The target is a RelE/ParE family toxin from a type II toxin-antitoxin system of Bacteroidota, and the binder is a helical miniprotein of 63 residues.

Target sequence: MNYIVELFPKARLELLEARLWYEEQQQGLGKRFKEEVFRKIDLIQNNPLHYPLKKGLREAQTEVFPYLIVYKVVKSRNMIVIVSIFHTSRHPKKKH

Starting binder: MGKARKLLTRKLEENPNITEELMAISEGLYSVEEIPEAHASLMGISLEEYKELAAKVDAEIMQ

Predicted structure:
């Protein structure tokens, strides 16, 4: 009994662009990146409340690649929406 | 080639608040099927165009 996963278009684009970028760096690296992201999504599906909640969204980190999967649990529909997938160095860091 | 990626990039750039707007809307949506409709509306394209665009991007992800 798993939650239904829906990727927002921003997350789809971010995943694709990162996959392509990693593949350009080393053959096969983009594939490994994509596989790790989907593996983490599978873990999210199995235990969606496990990962930290911040400002109404949950964040799960990939292990090898420095990415955050930002998602929201829509309990009424047994659904997980993946809002963004971004590099941890882009974590909010204010310059002021 | 790469048209779907470029088009999706352009649509997101044309409405930089779309993700924020959809997150706010998602709390009030009645069903999961409304999420693609909301995205299509916010991007100014038909639901059918959005679904095709998303499918092409997903296919590239899965290569």
């Amino acid at each position: 009994m798993n939650y239904i996963v829906e990727l927002f278009p921003k997350a789809r684009l971010e995943l694709l662009e990162a996959r392509l970028w990693y593949e350009e760096q080393q053959q096969g690296l983009g594939k490994r990146f994509k596989e790790e992201v989907f593996r983490k999504i599978d873990l999210i599906q199995n235990n969606p409340l496990h990962y930290p909640l911040k400002k109404g969204l949950r964040e799960a980190q990939t292990e090898v690649f420095p990415y955050l999967i930002v998602y929201k649990v829509v309990k009424s529909r047994n659904m997980i929406v993946i809002v963004s997938i971004f590099h941890t160095s882009r974590h909010p860091k204010k310059k002021h | 080639m790469g048209k779907a990626r470029k088009l999706l990039t352009r649509k997101l750039e044309e409405n930089p608040n779309i993700t924020e707007e959809l997150m706010a809307i998602s709390e009030g949506l009645y069903s999961v099927e409304e999420i693609p409709e909301a995205h299509a509306s916010l991007m100014g394209i038909s639901l059918e165009e959005y679904k095709e665009l998303a499918a092409k991007v997903d296919a590239e992800i899965m290569q």

The site spans a helical face of the target, including Pro9, Arg12, Leu13, Leu16 and Phe38, the loop residue Phe8, and strands bearing Glu6, Lys72, Val74 and Val81. The structures here are computed rather than measured, so read every effect on binding as a prediction. Each variant is compared with the running best, initially the starting binder.

Problem: The binder's Pro36, in helix 3, only grazes the target's Glu6. Is P36R bad news for predicted binding?

Solution: No, it's good news, and the swap is carried forward. Arg36 lies against Glu6 and forms a salt bridge with it. A long, positive side chain probably suits an acid that proline can hardly reach.

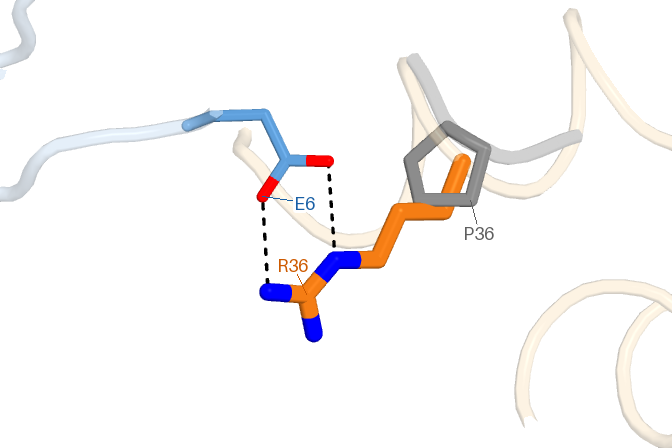
P36R beside the target's Glu6, with the old side chain in gray, the new one in orange and the target in blue. Dashes in these pictures mark polar contacts in a single prediction; a bond that most other predictions lack is treated as absent in the text.

Problem: Val57, in binder helix 4, rests against the target's Arg12 and Leu16. Is V57F likely to strengthen binding?

Solution: No, it is predicted to weaken it greatly, and the swap is dropped. The variant has no reliable pose to inspect, but an aromatic ring may be too bulky for the space valine fills.

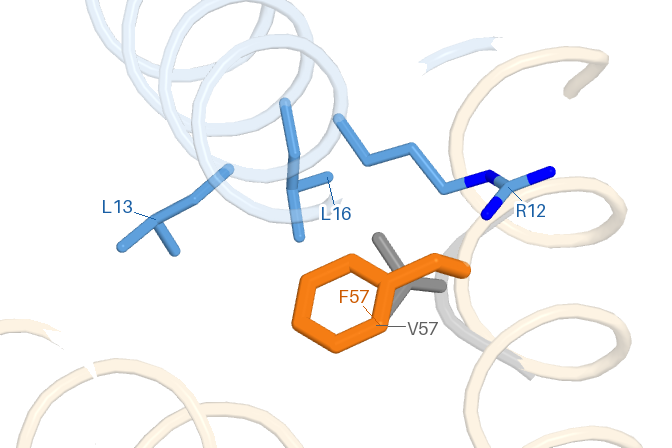
V57F with the target's Arg12, Leu13 and Leu16.

Problem: Ile61, in binder helix 4, nestles among the target's Arg12, Leu15, Leu16, Lys34 and Phe38, with a backbone hydrogen bond to Arg19. Gain, loss or no change from I61D?

Solution: A large predicted loss, so Ile61 stays. The binder can no longer be placed with confidence. Aspartate presumably pays heavily for shedding water among leucines and a phenylalanine, even with positive residues nearby.

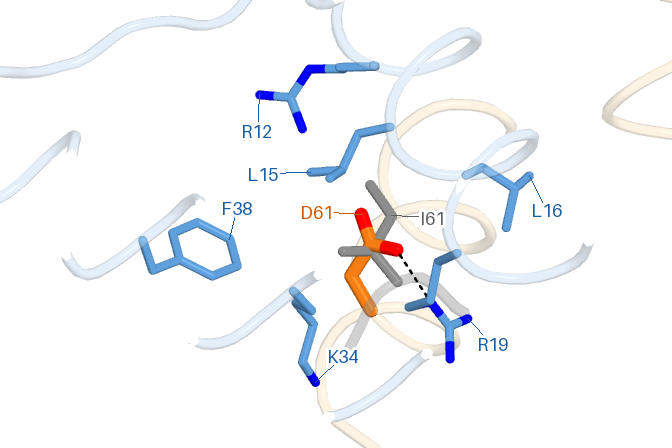
I61D among the target's Arg12, Leu15, Leu16, Arg19, Lys34 and Phe38.

Problem: Leu12, in binder helix 1, contacts the target's Pro9, Lys10 and Leu13. What verdict describes the predicted binding consequence of L12E?

Solution: Decline. It is a steep one, and leucine is kept. No trustworthy pose emerges, but a charged group is probably a poor partner for the nonpolar Pro9 and Leu13, whatever attraction Lys10 offers.

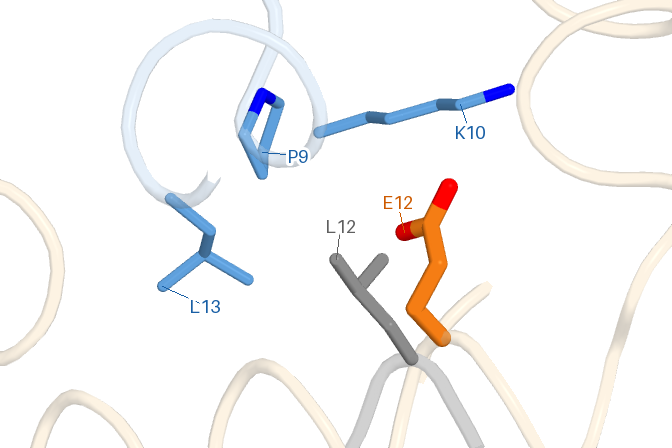
L12E with the target's Pro9, Lys10 and Leu13.

Problem: The binder's C-terminal Gln63 makes a backbone hydrogen bond to the target's Arg19. With Q63W, is predicted binding increased, decreased or unchanged?

Solution: Decreased, so the running best stands. Trp63 keeps the backbone bond, and its large ring finds no additional partner. The contacts do not explain the drop.

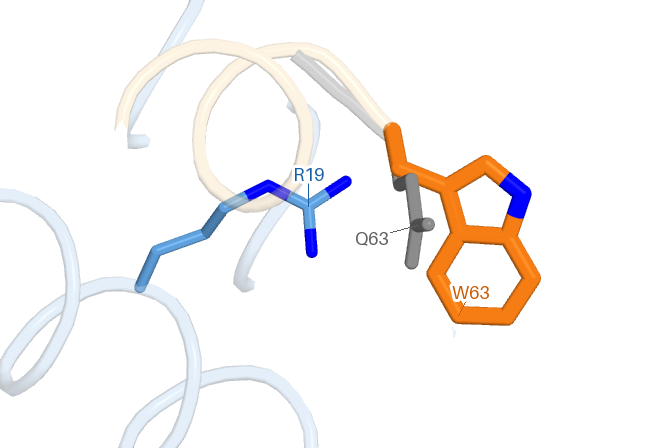
Q63W beside the target's Arg19.

Problem: L12I puts an isomer in place of the binder leucine that meets the target's Pro9, Lys10 and Leu13. In the model, does it tighten or loosen the complex?

Solution: It loosens the modelled complex greatly and is set aside. Ile12 keeps Pro9 and Leu13 but loses Lys10. Elsewhere, binder Val32 reaches target Ile4, and binder Tyr50 hydrogen-bonds to target Arg12. Since both glutamate and isoleucine fare badly, the position seems to need leucine's shape as well as its hydrophobicity.

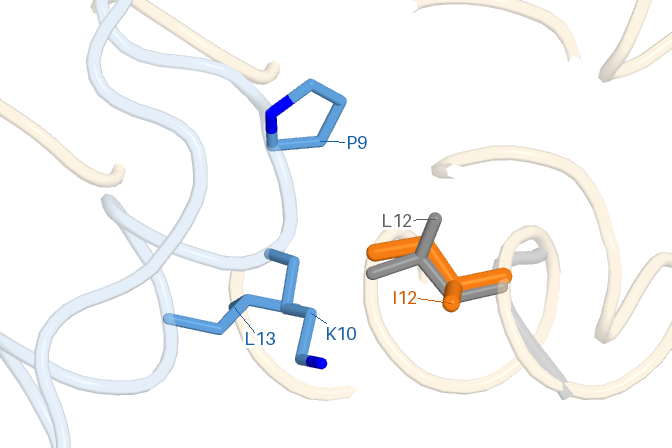
L12I with the target's Pro9, Lys10 and Leu13.

Problem: I61L moves a branch in the binder side chain lying among the target's Arg12, Leu15, Leu16, Lys34 and Phe38. Is that bad news for predicted binding?

Solution: Yes, it's bad news, and isoleucine remains. Leu61 keeps every partner except Arg12. The binder's Val57 also parts from target Leu16, and its Asp58 no longer fits closely against Arg12. The altered branching probably disturbs how helix 4 sits.

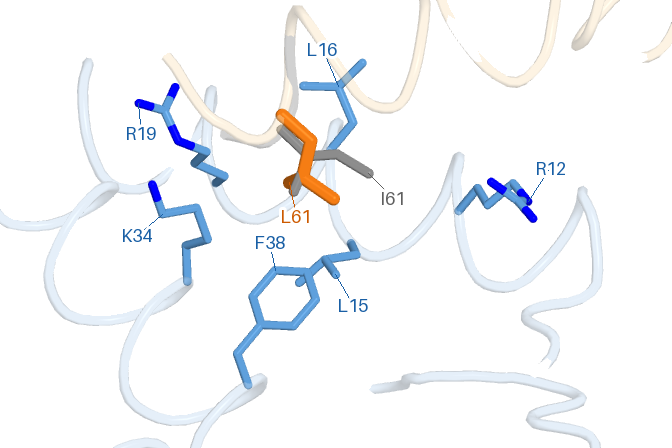
I61L among the target's Arg12, Leu15, Leu16, Arg19, Lys34 and Phe38.

Problem: I61Y brings an aromatic ring to where the binder's isoleucine meets the target's Leu15, Leu16, Phe38 and their neighbours. Is it likely to strengthen binding?

Solution: No, binding is predicted to be far weaker, and the swap is discarded. The pose is too uncertain to read. Together with aspartate and leucine, tyrosine suggests a pocket that is selective about polarity, shape and size.

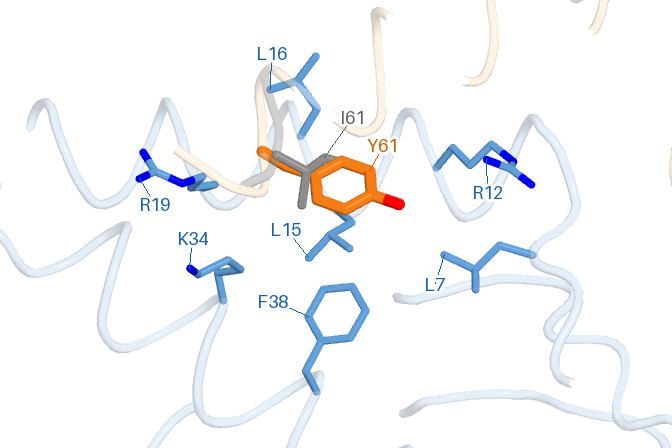
I61Y with the target's Leu7, Arg12, Leu15, Leu16, Arg19, Lys34 and Phe38.

Problem: Ala54, in binder helix 4, touches the target's Arg12. Gain, loss or no change from A54M?

Solution: A large predicted gain, and the swap joins P36R in the running best. Met54 keeps Arg12 and extends to target Pro9, although binder Val57 loses touch with target Leu16. The flexible, nonpolar chain probably fills space that alanine leaves empty.

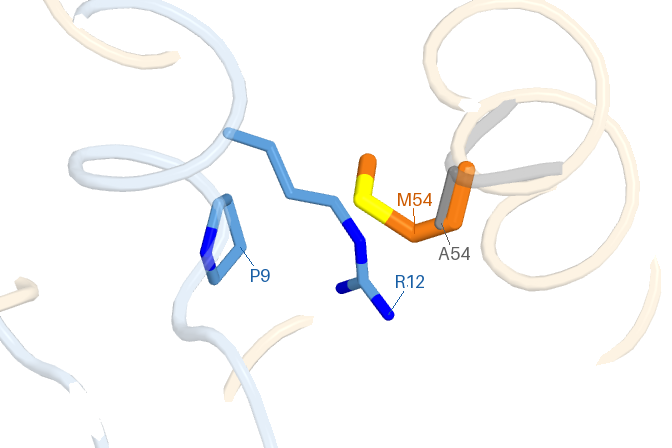
A54M with the target's Pro9 and Arg12.

Problem: In the running best, Thr19 of helix 2 leans on the target's Phe8 and Lys10. What is the predicted binding consequence of T19S?

Solution: None. The variant fares about the same, so threonine stays. Ser19 retains Phe8 and gives up Lys10, which suggests that threonine's methyl group contributes little.

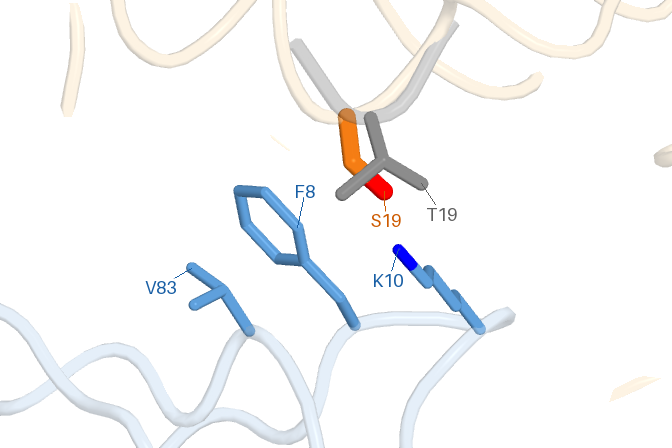
T19S with the target's Phe8, Lys10 and Val83.

Problem: Tyr30, in a binder loop, now just brushes the target's Arg77 and Met79. Does Y30E leave predicted binding increased, decreased or unchanged?

Solution: Increased, and the swap is carried forward. Glu30 settles against Arg77 and forms a salt bridge. An opposite charge appears to serve this arginine better than a loosely placed ring does.

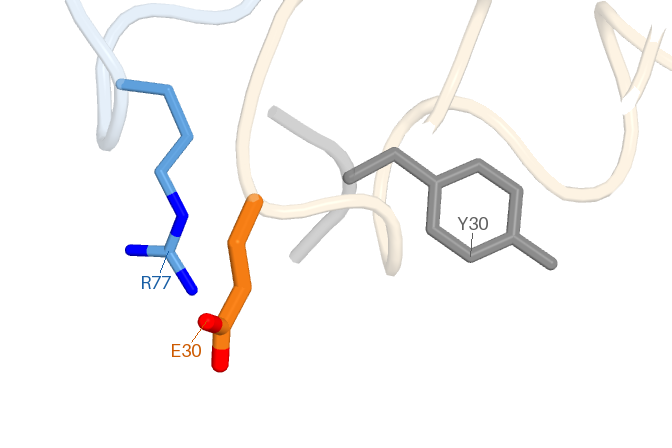
Y30E beside the target's Arg77.

Problem: Arg5, in binder helix 1, lies against the target's Leu16. In the model, does R5A tighten or loosen the complex?

Solution: Neither; the modelled complex is about as favorable as before, and Arg5 is retained. Ala5 only skims the target's Leu13 and Leu16. Target Arg12 loses its contact with binder Val57, but also its closeness to the like-charged binder Arg36. These changes may offset each other, or may all be minor.

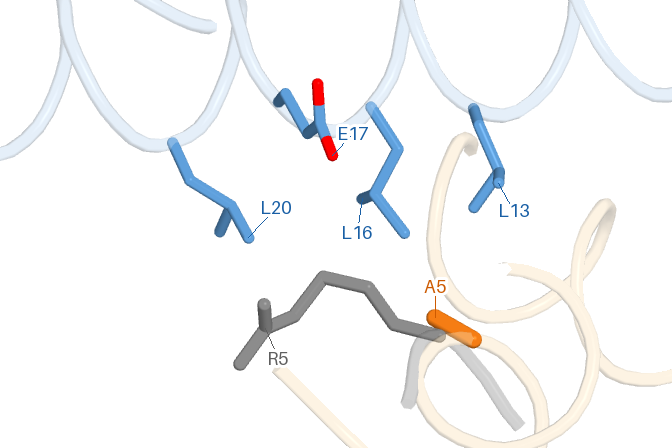
R5A with the target's Leu13, Leu16, Glu17 and Leu20.

Problem: Ser26, in binder helix 2, hydrogen-bonds to the target's Lys72. Is S26L bad news for predicted binding?

Solution: No, it's good news, and this variant becomes the running best. Leu26 covers the target's Lys72, Val74 and Val81, while binder Met23 trades target Leu57 for Phe8 and Lys72. Binder Glu30 loses its salt bridge, and binder Ile35 parts from Phe8. Burying nonpolar strand surface probably outweighs these losses and the missing hydrogen bond.

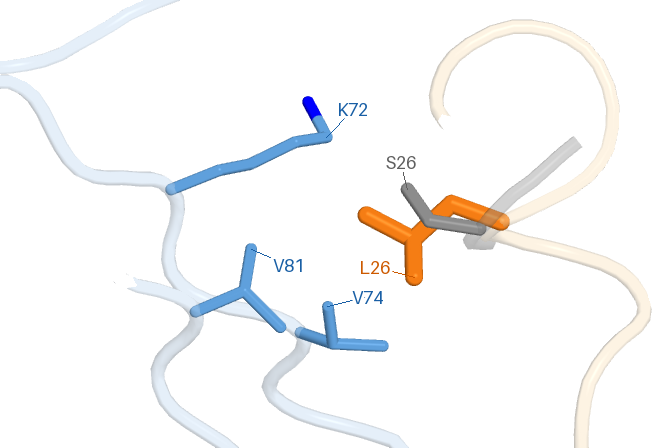
S26L with the target's Lys72, Val74 and Val81.

Problem: L26D places an acid where the binder's leucine meets the target's Lys72, Val74 and Val81. Gain, loss or no change?

Solution: A predicted loss, so Leu26 stays. Asp26 makes no lasting contact, even with Lys72. The binder regains the Glu30 salt bridge and the Ile35 contact with target Phe8, while its Val32 leaves target Ile4. Leucine outdoes both serine and aspartate, so the patch seems to prefer nonpolar cover.

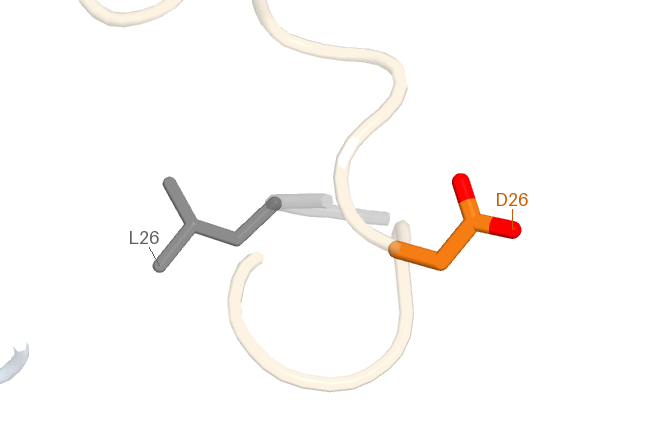
L26D, with the old binder laid onto the new pose and no target residue drawn.

Problem: His39, in binder helix 3, sits against the target's Phe8 and Pro9. Which verdict sums up the predicted effect of H39Y on binding?

Solution: None. With the two about level, histidine is kept. Tyr39 touches the same residues, though binder Thr19 slips off target Lys10. Either ring apparently covers this spot adequately.

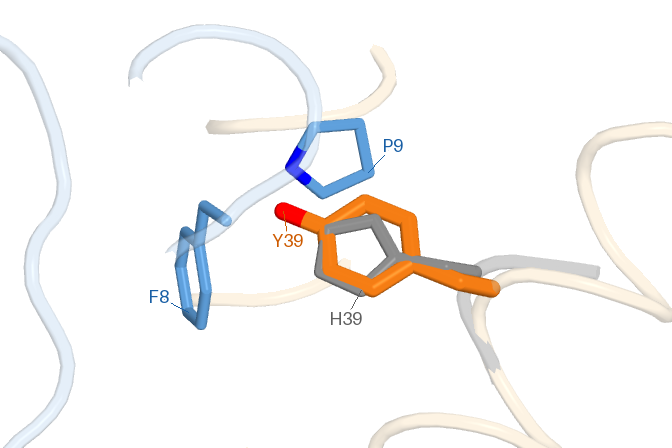
H39Y with the target's Phe8 and Pro9.

Problem: Leu8, in binder helix 1, now rests on the target's Pro9 and Leu13. Would you classify predicted binding after L8E as increased, decreased or unchanged?

Solution: Sharply decreased, and the swap is dropped. Glu8 has no stable partner. Binder Thr9 picks up Leu13, but the binder's Arg5, Leu12 and Met43 lose the target's Leu16, Lys10 and Pro9, respectively. Replacing a nonpolar anchor with a charge probably unsettles the surrounding interface.

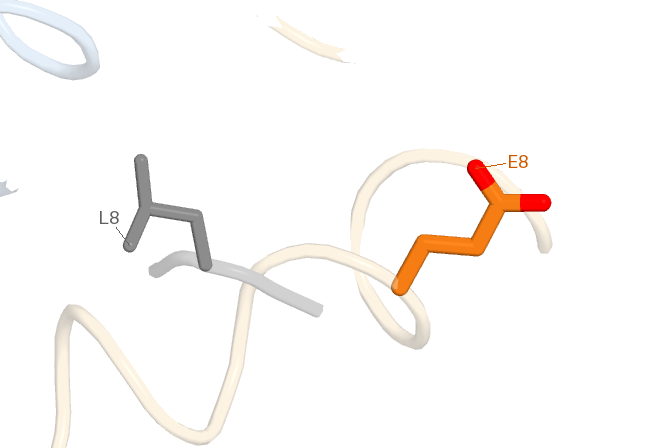
L8E, with the old binder overlaid on the new pose and no target residue drawn.

Problem: Met23, in binder helix 2, reaches the target's Phe8, Lys72 and Val83. Is M23V likely to strengthen binding?

Solution: No, it is predicted to be roughly neutral, and methionine remains. Val23 keeps only Val83, but the binder's Glu27 closes on Lys72 and its Ile35 on Phe8, perhaps compensating. Binder Val32 also loses target Ile4, and binder Gln63 its backbone bond to target Arg19, at no evident net cost.

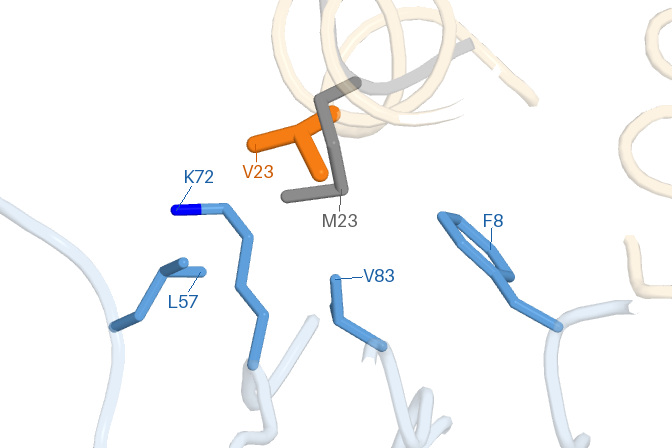
M23V with the target's Phe8, Leu57, Lys72 and Val83.

Problem: L8K puts a positive charge where the binder's leucine touches the target's Pro9 and Leu13. In the model, does it tighten or loosen the complex?

Solution: It loosens the modelled complex greatly, so Leu8 stays. Lys8 finds no consistent contact. The binder's Thr9 and Val57 reach Leu13, but its Glu13 nears the like-charged target Glu17, and its Thr19, Met43 and Gln63 lose the target's Lys10, Pro9 and Arg19, respectively. Both charges fare badly here, which points to lost hydrophobic contact as the likely cause.

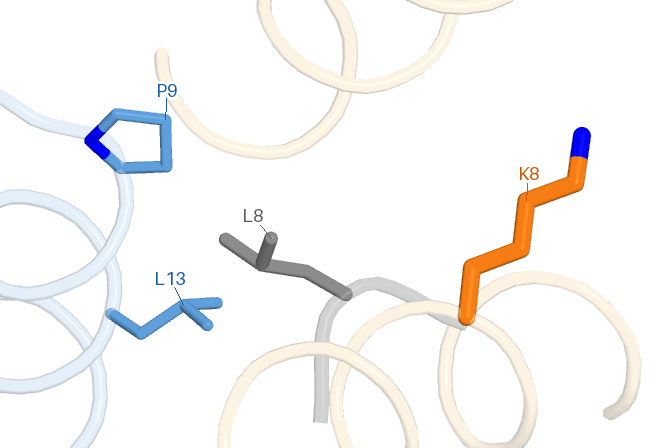
L8K with the target's Pro9 and Leu13.

The best design overall carries S26L, Y30E, P36R and A54M. It is predicted to bind far better than the starting binder, and its interface is modelled with confidence.

Final binder: MGKARKLLTRKLEENPNITEELMAILEGLESVEEIREAHASLMGISLEEYKELMAKVDAEIMQ

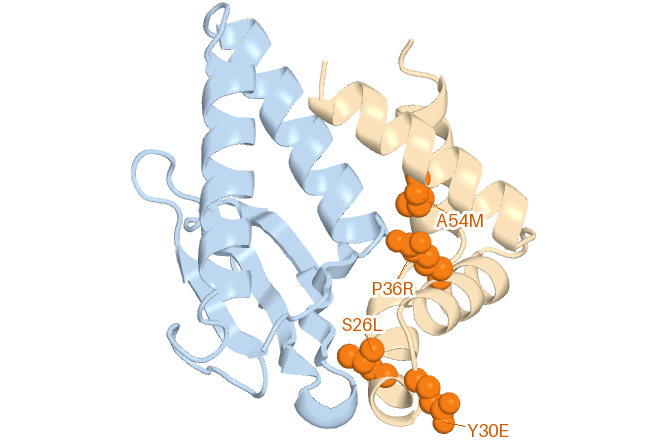
The whole final complex, with the target in pale blue, the binder in pale orange and the side chains that differ from the start as orange spheres.

On the target's helical face, the predictions favor closely fitted nonpolar side chains. The binder's Leu8 and Leu12 cover the target's Pro9 and Leu13, and its Ile61 fits among the target's Leu15, Leu16 and Phe38. Methionine at binder position 54, spanning the target's Pro9 and Arg12, gives the largest predicted gain.

Around the strands, the predictions favor leucine at binder position 26, over the target's Val74 and Val81, and arginine at 36, opposite the target's Glu6. They also favor glutamate at 30, beside the target's Arg77, although that salt bridge is absent from the final model. Binder positions 5, 19, 23 and 39 each tolerate the one swap tried.

The changes to avoid in the binder, by these predictions, are a charge of either sign at 8, an acid at 12, 26 or 61, and a bulky ring at 57, 61 or 63. Even exchanging leucine and isoleucine is disfavored at 12 and 61, where shape appears to matter alongside hydrophobicity.